The target is a DUF3892 domain-containing protein from Cytophagales.

Target sequence: MPNRITHIRKPNVNSTEEHITHVRVYISTPPVRVTDYTVEEVINWIDKGYQFHVLVGGFQVAVTHQRAASGREYIKTQPDVTRRDNLLSLPQIPN

Starting nanobody, numbered sequentially along its chain: QWQLVESGGGLVQAGGSLRLSCTASGFTFSIYYMGWYRQTAGNEREWVALIDDFGVENYADSVKGRFTISRDNAKNTVYLQMNSLKPEDTAVYYCTAIYYDVDTDEIYNYWGQGTPVTVSS

Here is the predicted structure of the unmutated complex.
Amino acid sequence: MPNRITHIRKPNVNSTEEHITHVRVYISTPPVRVTDYTVEEVINWIDKGYQFHVLVGGFQVAVTHQRAASGREYIKTQPDVTRRDNLLSLPQIPN
Amino acid sequence: QWQLVESGGGLVQAGGSLRLSCTASGFTFSIYYMGWYRQTAGNEREWVALIDDFGVENYADSVKGRFTISRDNAKNTVYLQMNSLKPEDTAVYYCTAIYYDVDTDEIYNYWGQGTPVTVSS
Repeated sequence: MPNRITHIRKPNVNSTEEHITHVRVYISTPPVRVTDYTVEEVINWIDKGYQFHVLVGGFQVAVTHQRAASGREYIKTQPDVTRRDNLLSLPQIPN
Repeated sequence: QWQLVESGGGLVQAGGSLRLSCTASGFTFSIYYMGWYRQTAGNEREWVALIDDFGVENYADSVKGRFTISRDNAKNTVYLQMNSLKPEDTAVYYCTAIYYDVDTDEIYNYWGQGTPVTVSS
């Protein structure tokens, strides 16, 4: 998968996956680059067939999206065996 | 000190095949994305193919279906199998290695010396 999410931005330390606003993405297709996207942009790319992932313990875990009960569209990973939040464990995008 | 050493270039007739190799040292090969670029005189380097640390391959449109990139992490080597060669494939081919260090927010990018390929008509 050529699009690796490496960082997140969320409003505060207690924010859930539902409230991530931005991600930093390492893009391995040329030009090889690091680019920040809003969550809305990532969702649009996923709907166009682009694949995004995170690294978890040496494995690529696919990023998907869904709608919260509030109606907010958000990105997530599949639940892992350890019940850790894969996206929320990523470092914050520097200000 | 890191090193990338390309080999396998040469002269071949149109429709022929060549296999390029690039052997790496001085860095952890298995976590680097490996690739090939090519350059003709007076032009910028043109991307050819890339293979990521999980073995996922990507190709420029001009070479899809004719070229195959692969890697052997045990040998610290990336390969480019070039089939159905055309005169427009004539170039110097460069191996590249790329790594993004998430903790430092730095991209490391290494280039080999290049290996010339000439495809005669």

All structures and effects on binding described here are computed predictions, not laboratory measurements.

## Positions 56 and 100

What happens with V56→Y and Y100→K, when the binder's V56 grazes target M1 and its Y100, in CDR3, lies against target T6, Y26 and V34?

The mutant ranks far lower than the start, which remains the template for further substitutions. It cannot be placed reliably on the target. Losing the aromatic ring at 100 is a plausible cause, though the two effects cannot be separated.

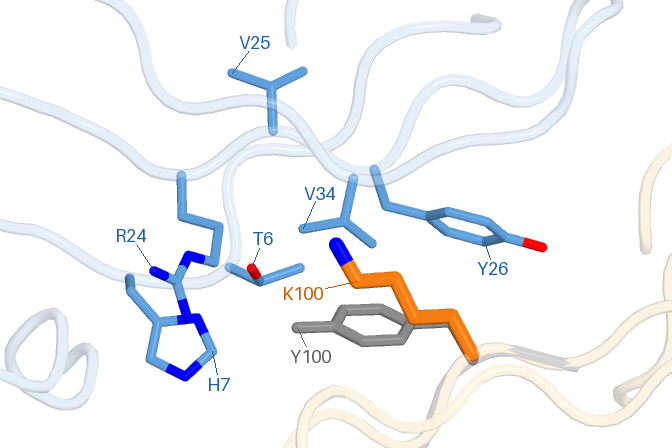
Y100→K laid onto the earlier pose, with the old side chain gray, the new one orange, and target residues including T6, Y26 and V34 blue. The close-ups each come from a single predicted structure, whose polar contacts are dashed; the discussion ignores those that don't recur across predictions.

## Positions 56 and 99

How do V56→S in CDR2 and Y99→H in CDR3 fare, replacing residues that only brush target M1 and Y26, respectively?

The pair is predicted to stabilize the complex, and both enter the template. Their contacts stay light, but the binder's V102 gains a backbone hydrogen bond to target H7, so the benefit may be indirect.

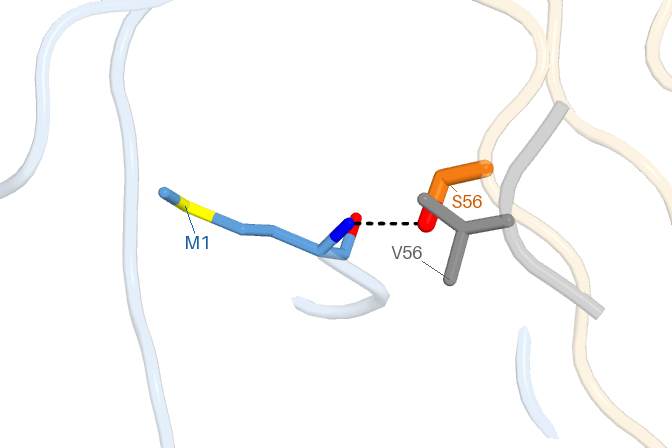
V56→S beside target M1.

## Position 100

What does Y100→H do where the tyrosine meets target T6, H7, Y26 and V34?

Predicted affinity is lower, and the binding geometry is uncertain. Histidine's smaller, more polar ring probably covers these strand residues less well.

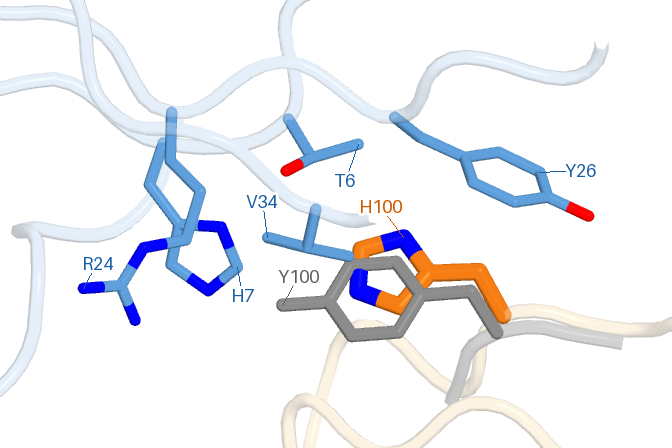
Y100→H with target T6, H7, Y26 and V34.

## Position 53

The binder's D53, in CDR2, forms a salt bridge with target R4. What follows from D53→E?

This mutant is inferior by the score. The bridge survives and binder Y33 gains a hydrogen bond to R4, but binder V102 loses its packing against target H7. The longer side chain may shift how the nanobody sits.

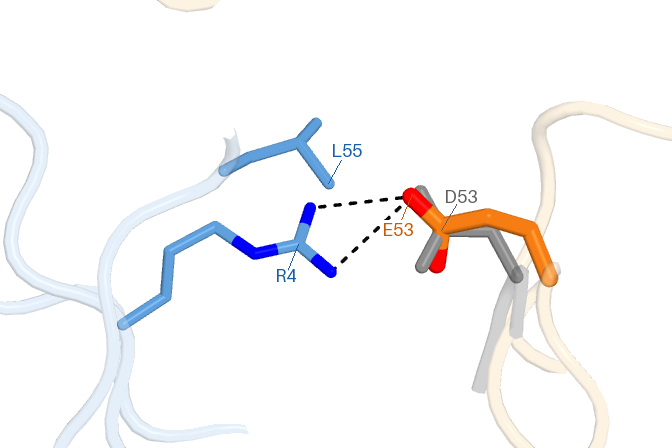
D53→E with target R4 and L55.

## Positions 98 and 100

What if I98→F changes the CDR3 residue touching target V32, while Y100→L replaces the ring against target T6, H7, Y26 and V34?

Together they are predicted to destabilize the complex greatly, and no dependable arrangement emerges. Leucine may be a poor stand-in for a flat ring, or phenylalanine may crowd V32.

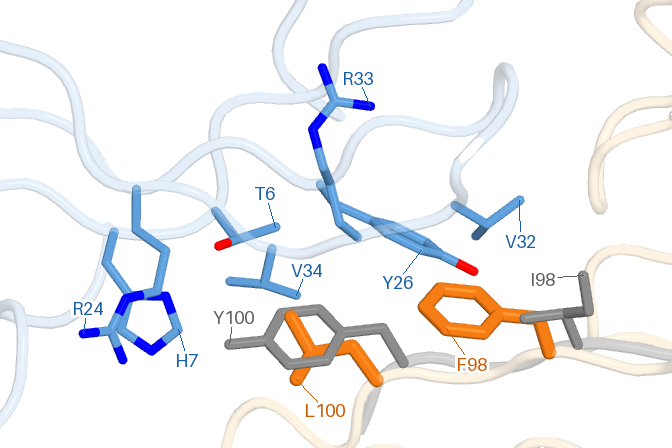
I98→F and Y100→L with target T6, Y26, V32 and V34.

## Position 57

Does E57→T matter, at a CDR2 position with no lasting target contact?

The mutant ranks higher and becomes the template. T57 just reaches target M1, and binder L50, D52 and N58 now settle against that methionine, while binder F54 loses target G58. A shorter, uncharged side chain may let the loop sit differently.

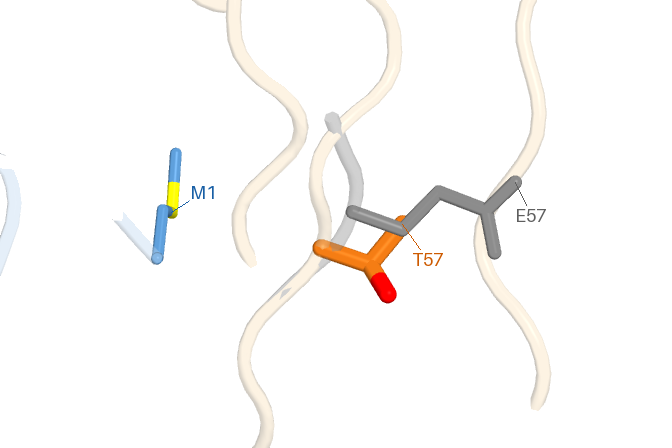
E57→T beside target M1.

## Position 53 again

What is the effect of D53→G on the residue that pairs with target R4?

Predicted affinity is far lower, with no trustworthy placement. Glycine removes the carboxylate and adds flexibility, so a lost salt bridge or a looser loop could be responsible.

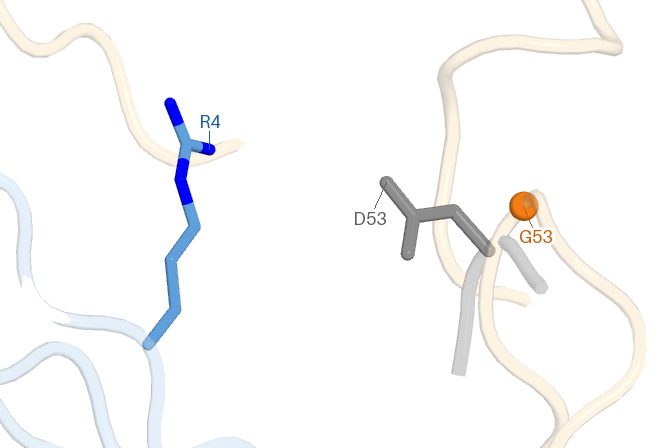
D53→G beside target R4.

## Positions 57, 99, 102 and 108

Binder T57 and H99 skim target M1 and Y26, respectively, V102 rests on target T6 and H7, and binder Y108 has no consistent partner. What comes of T57→P, H99→G, V102→E and Y108→R together?

The mutant ranks far lower, and its contacts cannot be read with confidence. Proline and glycine may distort the loops, and glutamate may suit a packed site poorly, but no single cause is isolated.

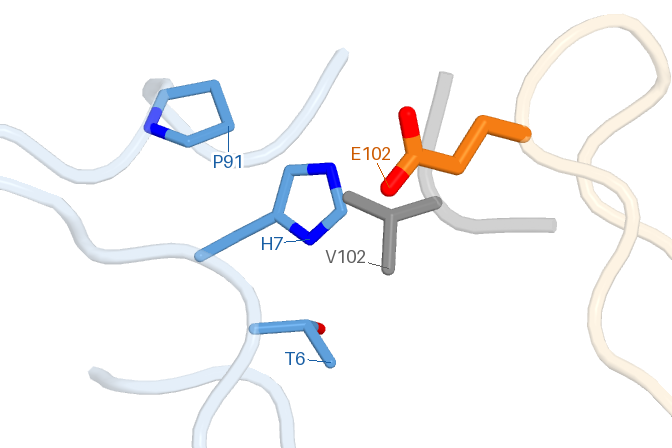
V102→E with target T6, H7 and P91.

## Position 58

How does N58→F fare where the CDR2 asparagine leans on target M1?

It is far inferior by the score. The phenylalanine meets target P2 and T29, binder L50 and D52 leave M1, and binder F54 regains target G58. The bulky ring may push CDR2 out of position.

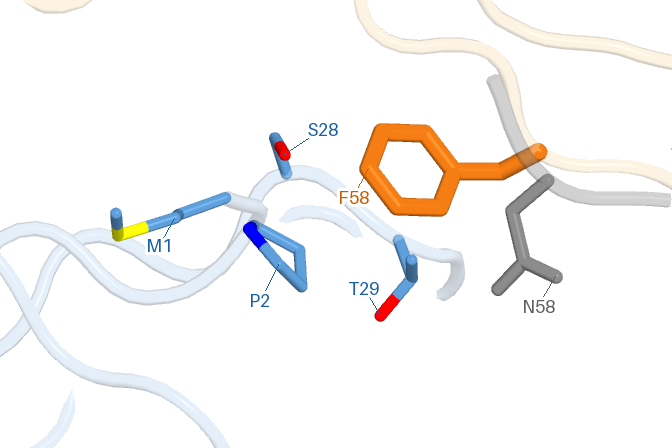
N58→F with target M1, P2, S28 and T29.

## Position 102

What does V102→Y change where CDR3 touches target T6 and H7?

The substitution is predicted to destabilize the complex. Tyrosine keeps both partners and binder F54 regains target G58, so the contacts do not explain the drop.

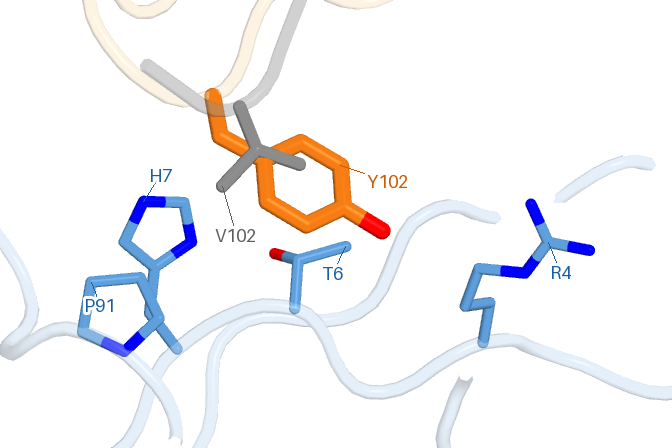
V102→Y with target R4, T6, H7 and P91.

## Position 33

The binder's Y33, in CDR1, contacts target M1, Y26 and S28. How does Y33→M compare?

It ranks about level with the template and is not kept. Methionine meets target S28 and V32, and binder I107 also reaches V32. These gains may offset binder L50, D52 and N58 parting from target M1.

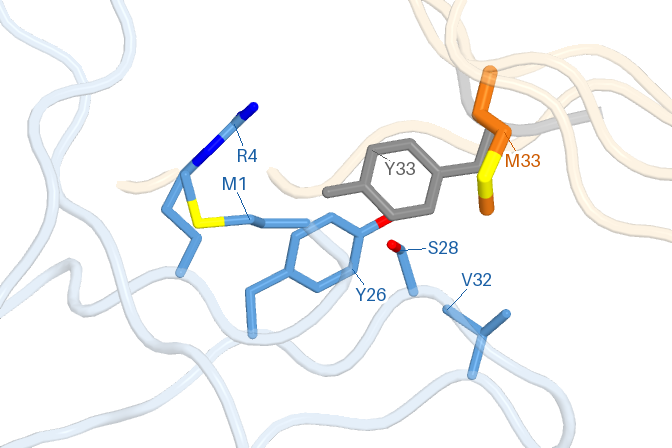
Y33→M with target M1, Y26, S28 and V32.

## Position 56

What about S56→E, where the serine lightly touches target M1 and P2?

Predicted affinity is lower. Glutamate still grazes M1, but binder L50, D52 and N58 lose it, while binder F54 adds target G58 and F59. A longer, charged side chain may fit this edge less well.

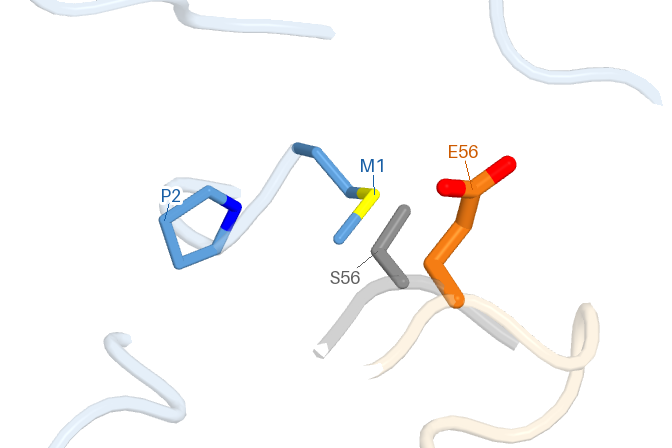
S56→E beside target M1 and P2.

## Position 100 again

What results when Y100→E puts an acid in place of the ring covering target T6, H7, Y26 and V34?

The mutant ranks far lower and has no reliable docked structure. As a lone substitution, it supports the idea that this patch favors a broad aromatic surface.

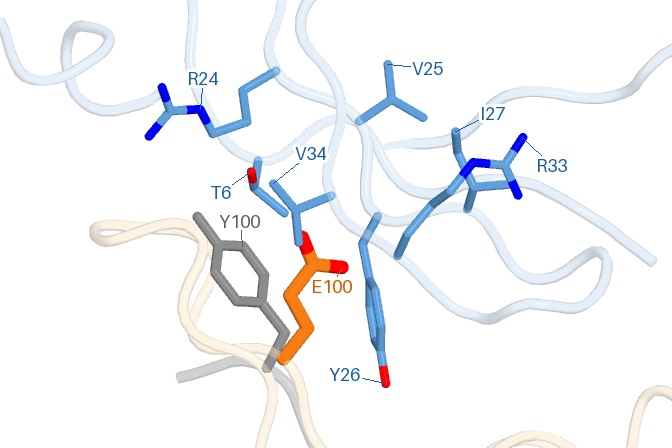
Y100→E laid onto the earlier pose, with target T6, R24, Y26 and V34.

## Position 54

How does F54→Y affect the CDR2 ring that sits against target L55 and Q60?

It is predicted to destabilize the complex greatly. Tyrosine touches target G58 and Q60 but loses L55. Binder S56 gains a hydrogen bond to the backbone of target M1, while binder L50, D52 and N58 lose that residue. The added hydroxyl may draw the ring from its hydrophobic partner.

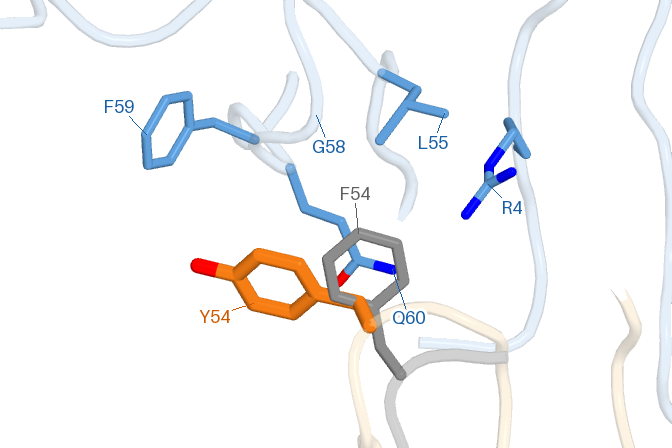
F54→Y with target L55, G58, F59 and Q60.

## Positions 57 and 100

What do T57→K and Y100→N do, given that the threonine brushes target M1 and the tyrosine spans target T6, H7, Y26 and V34?

The pair is far inferior by the score, and its placement is unresolved. Losing the tyrosine could suffice, judging by earlier mutants, though the lysine may contribute.

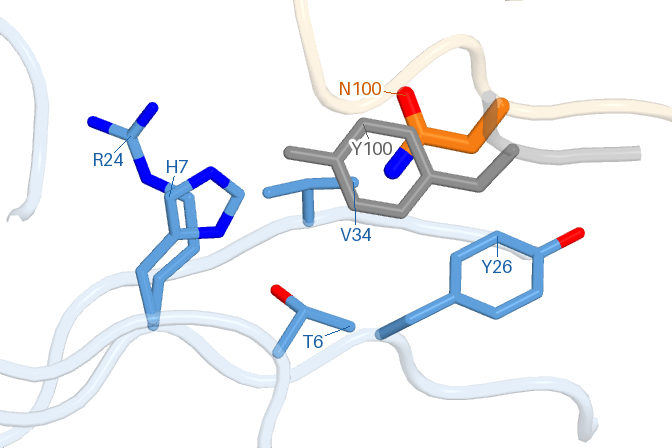
Y100→N with target T6, H7, Y26 and V34.

## Positions 33, 55, 98 and 107

In the binder, Y33 contacts target M1, Y26 and S28, G55 has no regular partner, I98 meets target V32, and I107 meets target R33 and V34. What follows from Y33→V, G55→D, I98→K and I107→L?

This mutant is superior by the score, and all four substitutions enter the template. K98 and L107 both lie against target V32, V33 only skims target Y26, S28 and V32, and D55 makes no lasting contact. Binder L50, D52 and N58 lose target M1, so those contacts appear dispensable. Packing around V32 may help, but no substitution can be credited alone.

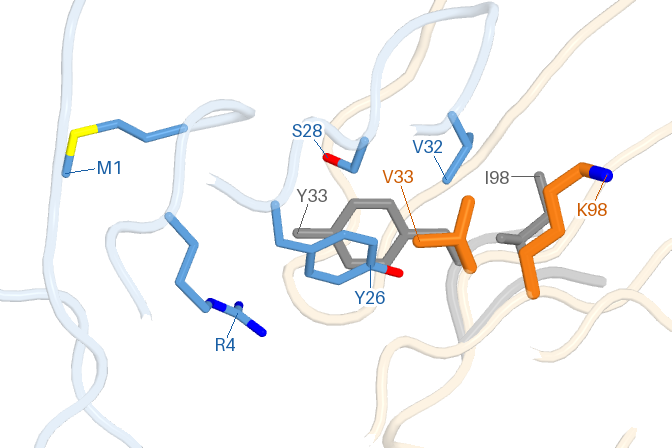
Y33→V and I98→K with target M1, Y26, S28 and V32.

## Position 58 again

What does N58→D do, now that the asparagine only grazes target T29 and P30?

Predicted affinity is far lower. Aspartate keeps a faint contact with T29, and so small a change in contacts does not explain the loss. Since phenylalanine also fares badly, the position may prefer a small, neutral polar group.

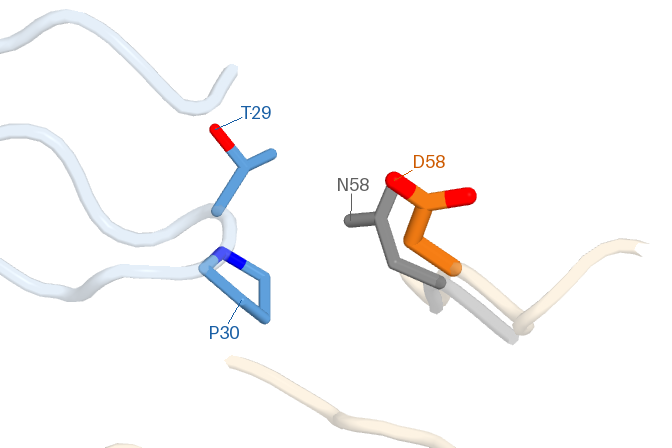
N58→D beside target T29 and P30.

## The resulting design

The best design carries Y33→V, G55→D, V56→S, E57→T, I98→K, Y99→H and I107→L. It ranks far higher than the start, and its interface is predicted with moderate confidence.

Final sequence: QWQLVESGGGLVQAGGSLRLSCTASGFTFSIYVMGWYRQTAGNEREWVALIDDFDSTNYADSVKGRFTISRDNAKNTVYLQMNSLKPEDTAVYYCTAKHYDVDTDELYNYWGQGTPVTVSS

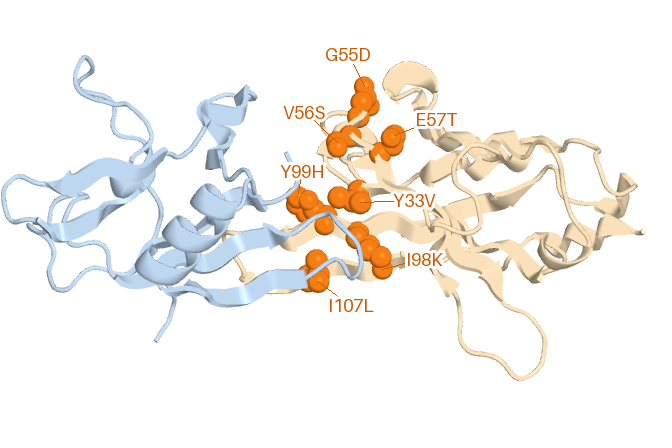
The whole final complex, with the target pale blue, the binder pale orange, and side chains that differ from the start as orange spheres.

## What does this target want from a binder?

The predictions favor tyrosine at binder position 100 across target T6, H7, Y26 and V34, aspartate at 53 paired with target R4, and phenylalanine at 54 against target L55 and Q60. At 102, compact valine is preferred to tyrosine beside target T6 and H7.

In the model, binder D105 also forms a salt bridge with target R24, and binder W47 and L50 cover target P30, although none of these is varied. Binder K98 and L107 offer aliphatic surface to target V32, but their support comes only from a combined mutant.

Along binder positions 56 to 58, the predictions favor small, neutral polar residues: serine, threonine and asparagine. They argue against acids in that stretch, a bulky ring at 58, an added hydroxyl at 54, lengthening or removing the acid at 53, and replacing the tyrosine at 100.